# Nanobody substitutions against a Streptomyces SRCR domain-containing protein

The target was an SRCR domain-containing protein from an unclassified Streptomyces.

Target sequence: MTESLPADVADVLAAVLNTDSPVHAALRRQVPHLSVRARCTCGCGTAYFELDTAEVAPAPADPGTVVAAEAQLVTEAGECPGKVLAFMEGGYLSWLEVCSWSDDIEVTLAAARHWIQPRS

Starting nanobody, numbered sequentially rather than by an antibody scheme: QVQLVETGGGLVQTGGSLRLSCKASGRTSLIRAIGWFRQAPGKERDFVAKISWYTGHTTYADSVKGRFTISRDNASNMVYLLMNNLKPEDTAVYYCAAGVHPGSSSRSASKYDYWGQGTQVTVSS

Backbone model:
């Protein structure tokens, strides 16, 4: 199916789209149809998506941009330097954002693969 | 493509309080963080406080922790800086700034892409 998702993106999406809700179920069906059209130039790994909306149904959604899933990041030392957020627009996955608030810890999507606690 | 307008500055006595407001308009969907910075005459622009747009996470300069509170009104694109227990060293022009880049902590003014014109805060003895 889609082999265009880098491992950091694929792993984080799987970790955050982890509930039985109709929204997450619909978004999980979208994942095989995603490609990454761009990354943030800041080096954090935030990924902007592209998909053909004719190939897959939208999730139930309010109008506009919605945070569809999120996870707090917790390092091995127990620090909480940021979050990851999966955004949807019009019911379709739109981007996966790395949000950092640490001065001392470099937070990237690649690091986030290892720092997501498996709780919503 | 983002416009920021600060209001609420003024003259206040030591120990007093002010609330600064920053109204964001234009393409506000670009915003990832709003920061407050201040610049005293002859000094560099210093970080004061920041709020992450989508998470609400706040960060403060050590010099203002416990005295200043940054907050956001999600409905109105307004960000506030409540300044309590003001001291003469808080005297400065206060700037609201918007960063459009996710994924890094932004205590540095160079990470902010859009700036307001500033509002003067003067704390008298």
């Amino acid at each position: 199916m889609t082999e265009s998702l880098p491992a950091d993106v694929a792993d984080v999406l799987a970790a955050v789209l982890n509930t039985d809700s109709p929204v997450h179920a619909a978004l999980r069906r979208q994942v095989p149809h995603l490609s990454v059209r761009a990354r943030c130039t800041c080096g954090c790994g935030t990924a902007y998506f592209e998909l053909d909306t004719a190939e897959v149904a939208p999730a139930p959604a309010d109008p506009g941009t919605v945070v569809a899933a999120e996870a707090q990041l917790v390092t091995e030392a127990g620090e909480c330097p940021g979050k990851v957020l999966a955004f949807m627009e019009g019911g379709y996955l739109s981007w996966l954002e790395v949000c950092s608030w640490s001065d001392d810890i470099e937070v990237t999507l690649a690091a986030a693969r290892h720092w997501i606690q498996p709780r919503s | 493509q983002v416009q920021l307008v600060e209001t609420g500055g003024g003259l206040v006595q030591t120990g007093g309080s002010l609330r600064l407001s920053c109204k964001a308009s234009g393409r506000t969907s670009l915003i990832r963080a709003i920061g407050w910075f201040r610049q005293a005459p002859g000094k560099e622009r210093d970080f004061v406080a920041k709020i992450s747009w989508y998470t609400g996470h706040t960060t403060y300069a050590d010099s203002v922790k416990g005295r200043f509170t940054i907050s956001r009104d999600n409905a109105s694109n307004m960000v506030y800086l409540l300044m309590n227990n003001l001291k003469p060293e808080d005297t400065a022009v206060y700037y609201c700034a918007a960063g459009v880049h996710p994924g890094s902590s932004s205590r540095s003014a160079s990470k902010y892409d859009y700036w307001g014109q500033g509002t003067q805060v003067t704390v008298s003895s």

Nothing was measured in a lab, and every structure and outcome here was a computed prediction.

## Candidate 1: Ser108Arg

In terms of predicted binding, Ser108Arg in the binder's CDR3 was an improvement over the starting sequence. Ser108 had made no steady target contact, whereas arginine grazed target Asp103. Hydrogen bonds also appeared from binder Lys50 to the backbone of target Trp101, and from the backbone of binder Arg107 to target Asp103. Added positive charge near the aspartate may have helped settle the loop. This candidate became the parent sequence.

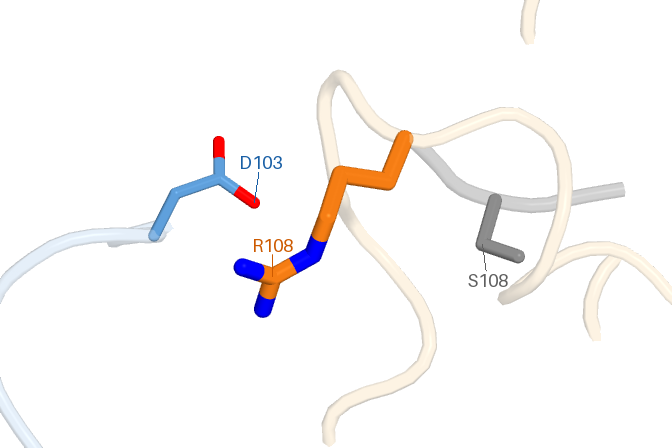
Ser108Arg beside target Asp103, with the old side chain in gray, the new one in orange and the target in blue. In every panel, a dashed line is a polar contact in that particular model; some don't hold up in repeat predictions, and the text doesn't count them.

## Candidate 2: Thr55Ser and Arg107Asn

This variant was predicted to bind about as strongly as the parent sequence. In CDR2, Thr55 had rested against target Lys83, Cys99 and Trp101, which the smaller serine only brushed. In CDR3, Asn107 kept the backbone hydrogen bond to target Asp103 but lost the packing against it. Binder Arg108 took up that packing, possibly compensating. Neither substitution was kept.

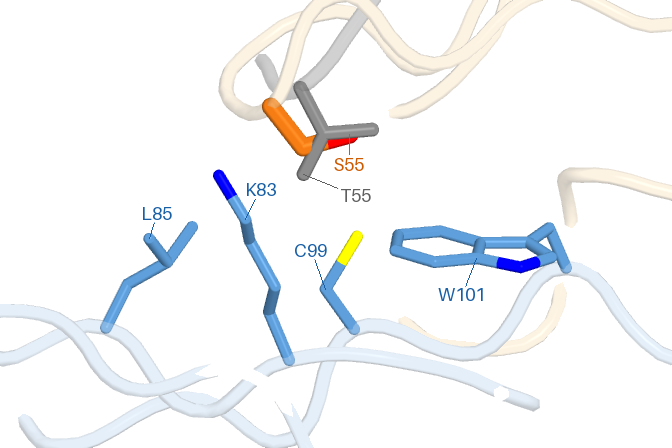
Thr55Ser with target Lys83, Leu85, Cys99 and Trp101.

## Candidate 3: His57Val and Gly103Met

Binding was modelled for this pair, and the result was a large loss relative to the parent sequence. His57 in CDR2 had both hydrogen-bonded to and lain against target Trp101, while Gly103 in CDR3 had skimmed target Ser100. The variant could not be placed reliably on the target. Valine's side chain cannot form histidine's hydrogen bond, but either substitution could have been responsible, and both were dropped.

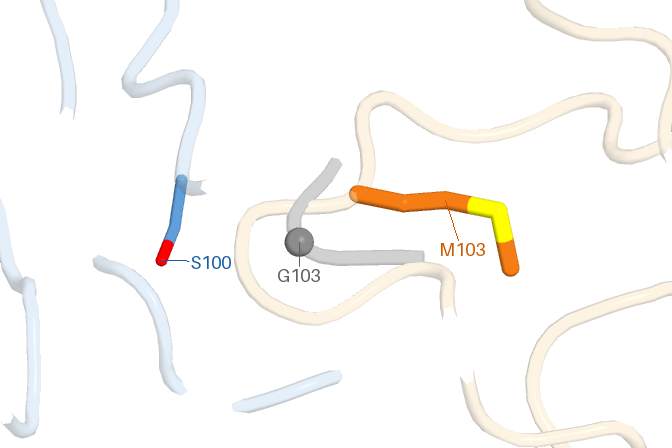
Gly103Met beside target Ser100.

## Candidate 4: Pro102Tyr

Against the target, Pro102Tyr performed far worse than the parent sequence in the prediction. This CDR3 proline had nestled among target Cys40, Cys44, Thr46 and Glu97, and no dependable complex emerged with tyrosine. Proline's compact ring and restricted backbone probably suited a site that a large aromatic group did not. Proline stayed.

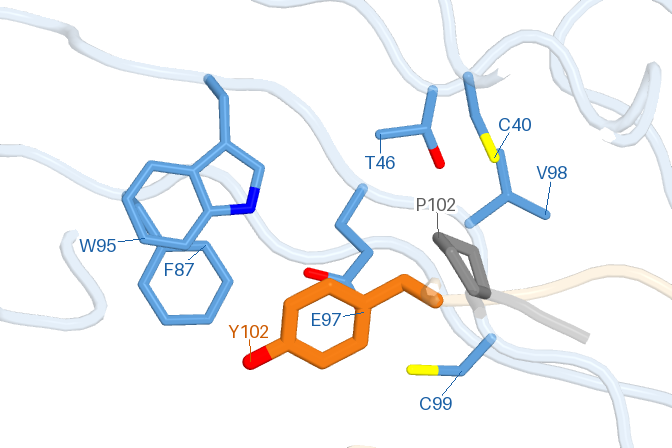
Pro102Tyr among target residues including Cys40, Thr46, Trp95 and Glu97.

## Candidate 5: His57Asn and Arg108Tyr

The computed result for this pair was a regression from the parent sequence. Asn57 still lay against target Trp101 but lacked the hydrogen bond to it. Tyr108 made fuller contact with target Asp103, and binder Pro102 gained a backbone-to-backbone hydrogen bond with target Ser100. Losing the histidine's bond, the arginine's charge or both may have outweighed those additions. The parent sequence was retained.

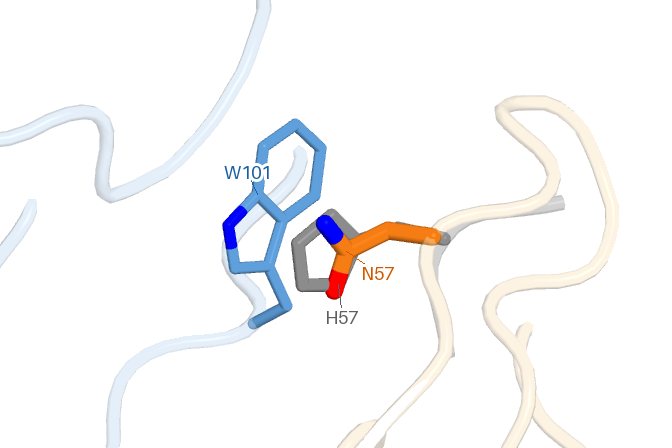
His57Asn beside target Trp101.

## Candidate 6: Tyr54Ala

For predicted binding, Tyr54Ala was a large step backward from the parent sequence. The CDR2 tyrosine had leaned on target Phe87, and the alanine variant had no trustworthy binding geometry. A methyl group was probably too small to replace the contact between two aromatic rings. The substitution was discarded.

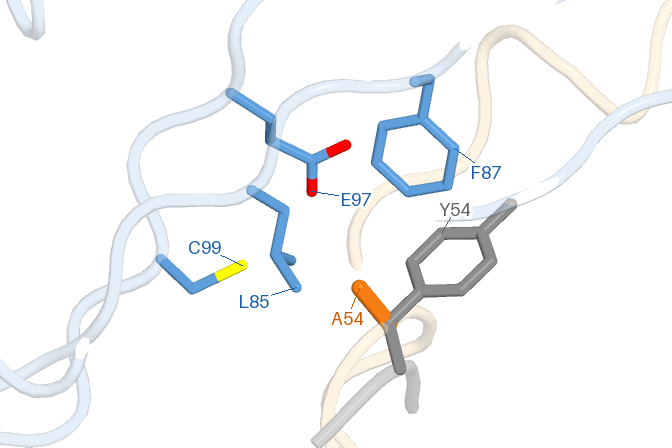
Tyr54Ala with target Leu85, Phe87, Glu97 and Cys99.

## Candidate 7: Arg32Lys and Lys50Ser

This variant was predicted to bind far less strongly than the parent sequence. Arg32 in CDR1 had formed a salt bridge with target Glu97, and Lys50 in CDR2 had hydrogen-bonded to the backbone of target Trp101. The new complex was too uncertain to interpret. Lysine keeps arginine's charge but lacks its broad guanidinium group, and serine lacks lysine's reach, so either change could have mattered. Neither was carried forward.

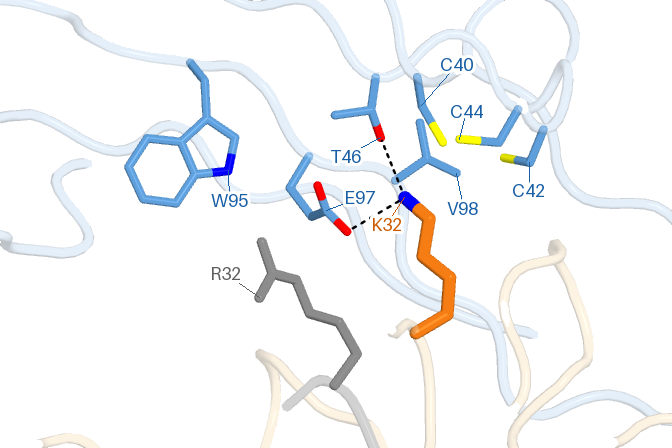
Arg32Lys with target residues including Thr46, Trp95 and Glu97.

## Candidate 8: Thr55Val and His101Tyr

Modelling this pair's binding showed a gain over the parent sequence. Val55, with a methyl in place of threonine's hydroxyl, kept contact with target Lys83 and Trp101 and exchanged Cys99 for Leu85. In CDR3, His101 had lacked a steady partner, whereas Tyr101 lay against target Cys40 and Cys42. Binder Pro102 also gained a backbone hydrogen bond with target Ser100. Both substitutions plausibly improved nonpolar packing, although neither was tested alone. Both entered the parent sequence.

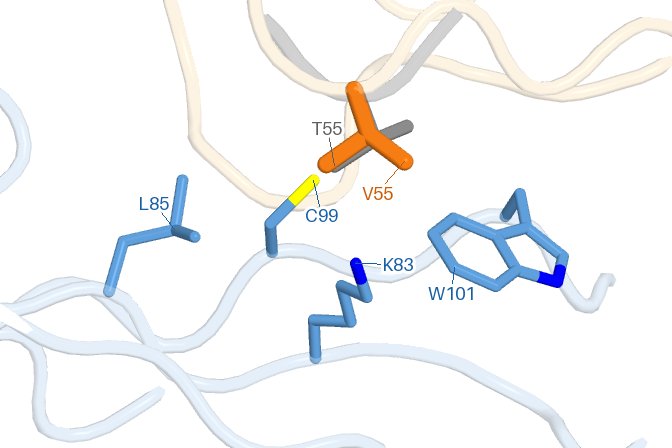
Thr55Val with target Lys83, Leu85, Cys99 and Trp101.

## Candidate 9: Gly103Ser

Against the target, Gly103Ser was computed to perform far worse than the parent sequence. Glycine had made only glancing contact with target Ser100, and the serine variant could not be positioned with confidence. So light a contact did not explain so large a loss. The parent sequence was unchanged.

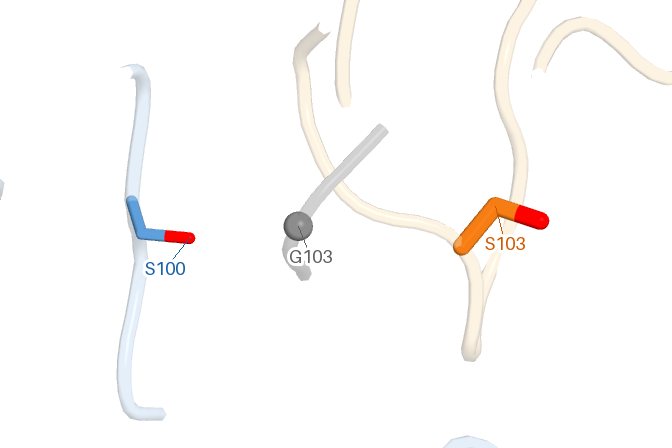
Gly103Ser near target Ser100, with the variant laid onto the earlier design's pose.

## Candidate 10: Ser52Val and Gly103Ser

The prediction for this pair was an improvement on the parent sequence. In CDR2, Ser52 had only brushed target Cys99 and Trp101, whereas valine packed against the tryptophan. Ser103 lightly touched target Cys42 and Ser100. Binder Pro102 gained contact with target Cys99, while binder Arg107 stopped packing against target Asp103.

Only Ser52Val separated this candidate from the previous one, so valine made the difference when Ser103 was present, perhaps through firmer hydrophobic contact with the indole ring. Whether Ser103 itself contributed anything remained unknown. The pair was adopted into the parent sequence.

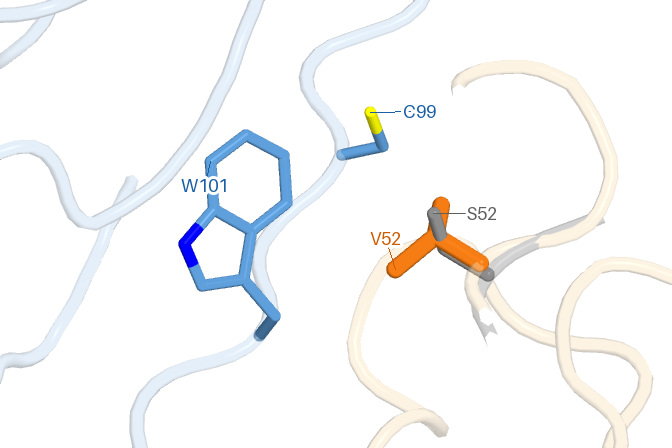
Ser52Val beside target Cys99 and Trp101.

## Candidate 11: Tyr54Met and Arg107Met

In terms of modelled binding, this pair was a large step backward from the parent sequence. Met54 still lay against target Phe87, but Met107 lost the backbone hydrogen bond to target Asp103 and barely reached it. A flexible thioether may have been a poor replacement for the aromatic ring, or removing arginine may have shifted CDR3. Both substitutions were rejected.

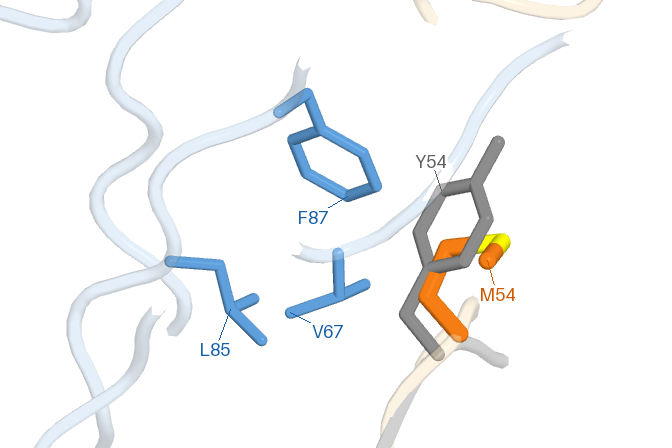
Tyr54Met with target Val67, Leu85 and Phe87.

## Candidate 12: Tyr54Val and Pro102Arg

This variant was predicted to bind much more weakly than the parent sequence. Tyr54 had covered target Phe87, while Pro102 had contacted target Cys44, Thr46, Glu97 and Cys99 and shared a backbone hydrogen bond with Ser100. No reliable arrangement was found after their replacement. The loss agreed with the earlier single substitutions at both positions, and neither change was kept.

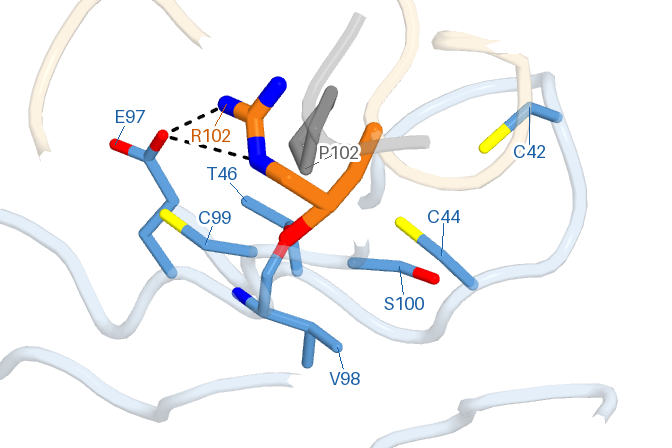
Pro102Arg among target residues including Cys44, Thr46, Glu97, Cys99 and Ser100.

## Candidate 13: Arg32Lys and Tyr54Asn

When binding was computed for this pair, the result was a large loss relative to the parent sequence. The replaced residues had supplied the salt bridge to target Glu97 and the packing against target Phe87, and the variant's placement was uncertain. Losing the aromatic ring might have been enough, so the cost of Arg32Lys itself remained unresolved. The candidate was set aside.

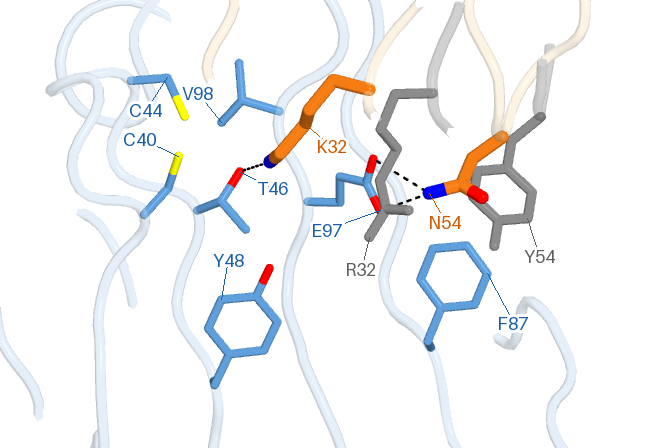
Arg32Lys and Tyr54Asn with target residues including Tyr48, Phe87 and Glu97.

## Candidate 14: Ser103Arg and Arg107Ser

Against the target, this variant performed worse than the parent sequence in the modelling. Arg103 packed along target Cys42, Gly43, Cys44 and Glu106, hydrogen-bonded to the backbones of the first two and formed a salt bridge with the glutamate. Ser107 kept the backbone hydrogen bond to target Asp103 and added one from its side chain. Binder Arg32, Tyr54 and Val55 picked up contacts with target Tyr48, Glu97 and Leu85, respectively.

However, binder Pro102 lost its packing against target Glu97 and Cys99 and its backbone bond with Ser100. The new contacts may have come at the price of unseating the proline. Neither substitution was retained.

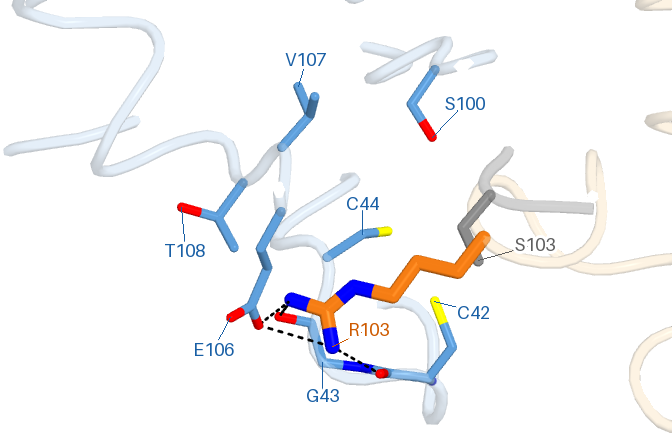
Ser103Arg with target residues including Cys42, Gly43, Cys44 and Glu106.

## Candidate 15: Pro102Glu and Ser106Arg

The predicted result for this pair was a severe regression from the parent sequence. Pro102 had sat against target Glu97 and its neighbors, and Ser106 in CDR3 had hydrogen-bonded to target Asp103. No credible complex was obtained. Glutamate may have loosened the loop and brought like charges together, although a cost from Ser106Arg could not be excluded. Both were dropped.

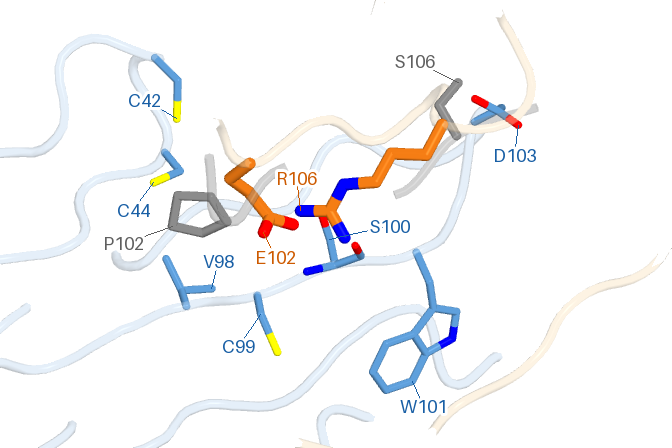
Pro102Glu and Ser106Arg laid onto the earlier design's pose, with target residues including Cys44, Cys99, Ser100 and Asp103.

## The final design

Candidate 10 was the best overall, carrying Ser52Val, Thr55Val, His101Tyr, Gly103Ser and Ser108Arg. Its predicted binding was far better than the starting nanobody's, and its interface was modelled with confidence.

Final sequence: QVQLVETGGGLVQTGGSLRLSCKASGRTSLIRAIGWFRQAPGKERDFVAKIVWYVGHTTYADSVKGRFTISRDNASNMVYLLMNNLKPEDTAVYYCAAGVYPSSSSRRASKYDYWGQGTQVTVSS

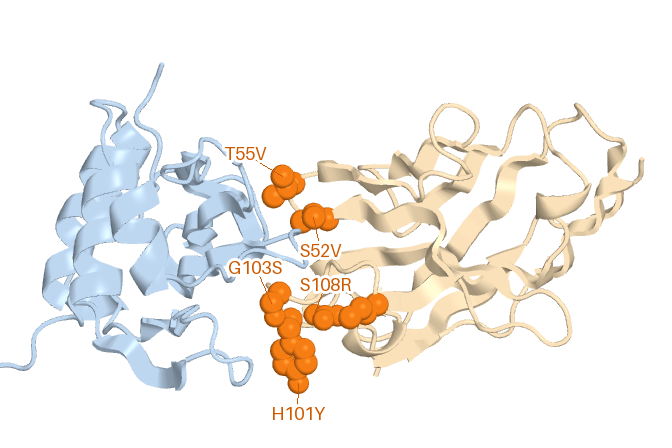
The whole final complex, with the target in pale blue, the binder in pale orange and side chains that differ from the start as orange spheres.

## What this target wants from a binder

The predictions most clearly favored an aromatic Tyr54 against target Phe87 and a compact Pro102 seated among target Cys44, Thr46, Glu97 and Cys99. Every candidate that replaced either fared far worse. They also favored keeping Arg32 paired with target Glu97, although that position was never changed alone.

Around target Trp101, the preferred binder combined small hydrophobic side chains, Val52 and Val55, with hydrogen bonds from Lys50 and His57. Its aromatic Tyr101 covered target Cys40 and Cys42. Target Asp103 was met by hydrogen bonds from binder Ser106 and the backbone at position 107, and arginine was favored over serine at binder position 108.

The predictions argued against removing the ring at binder position 54, placing bulky or charged residues at 102, or adding peripheral contacts at the expense of the proline's fit. Binder position 103 depended on context, with serine tolerated only alongside Val52.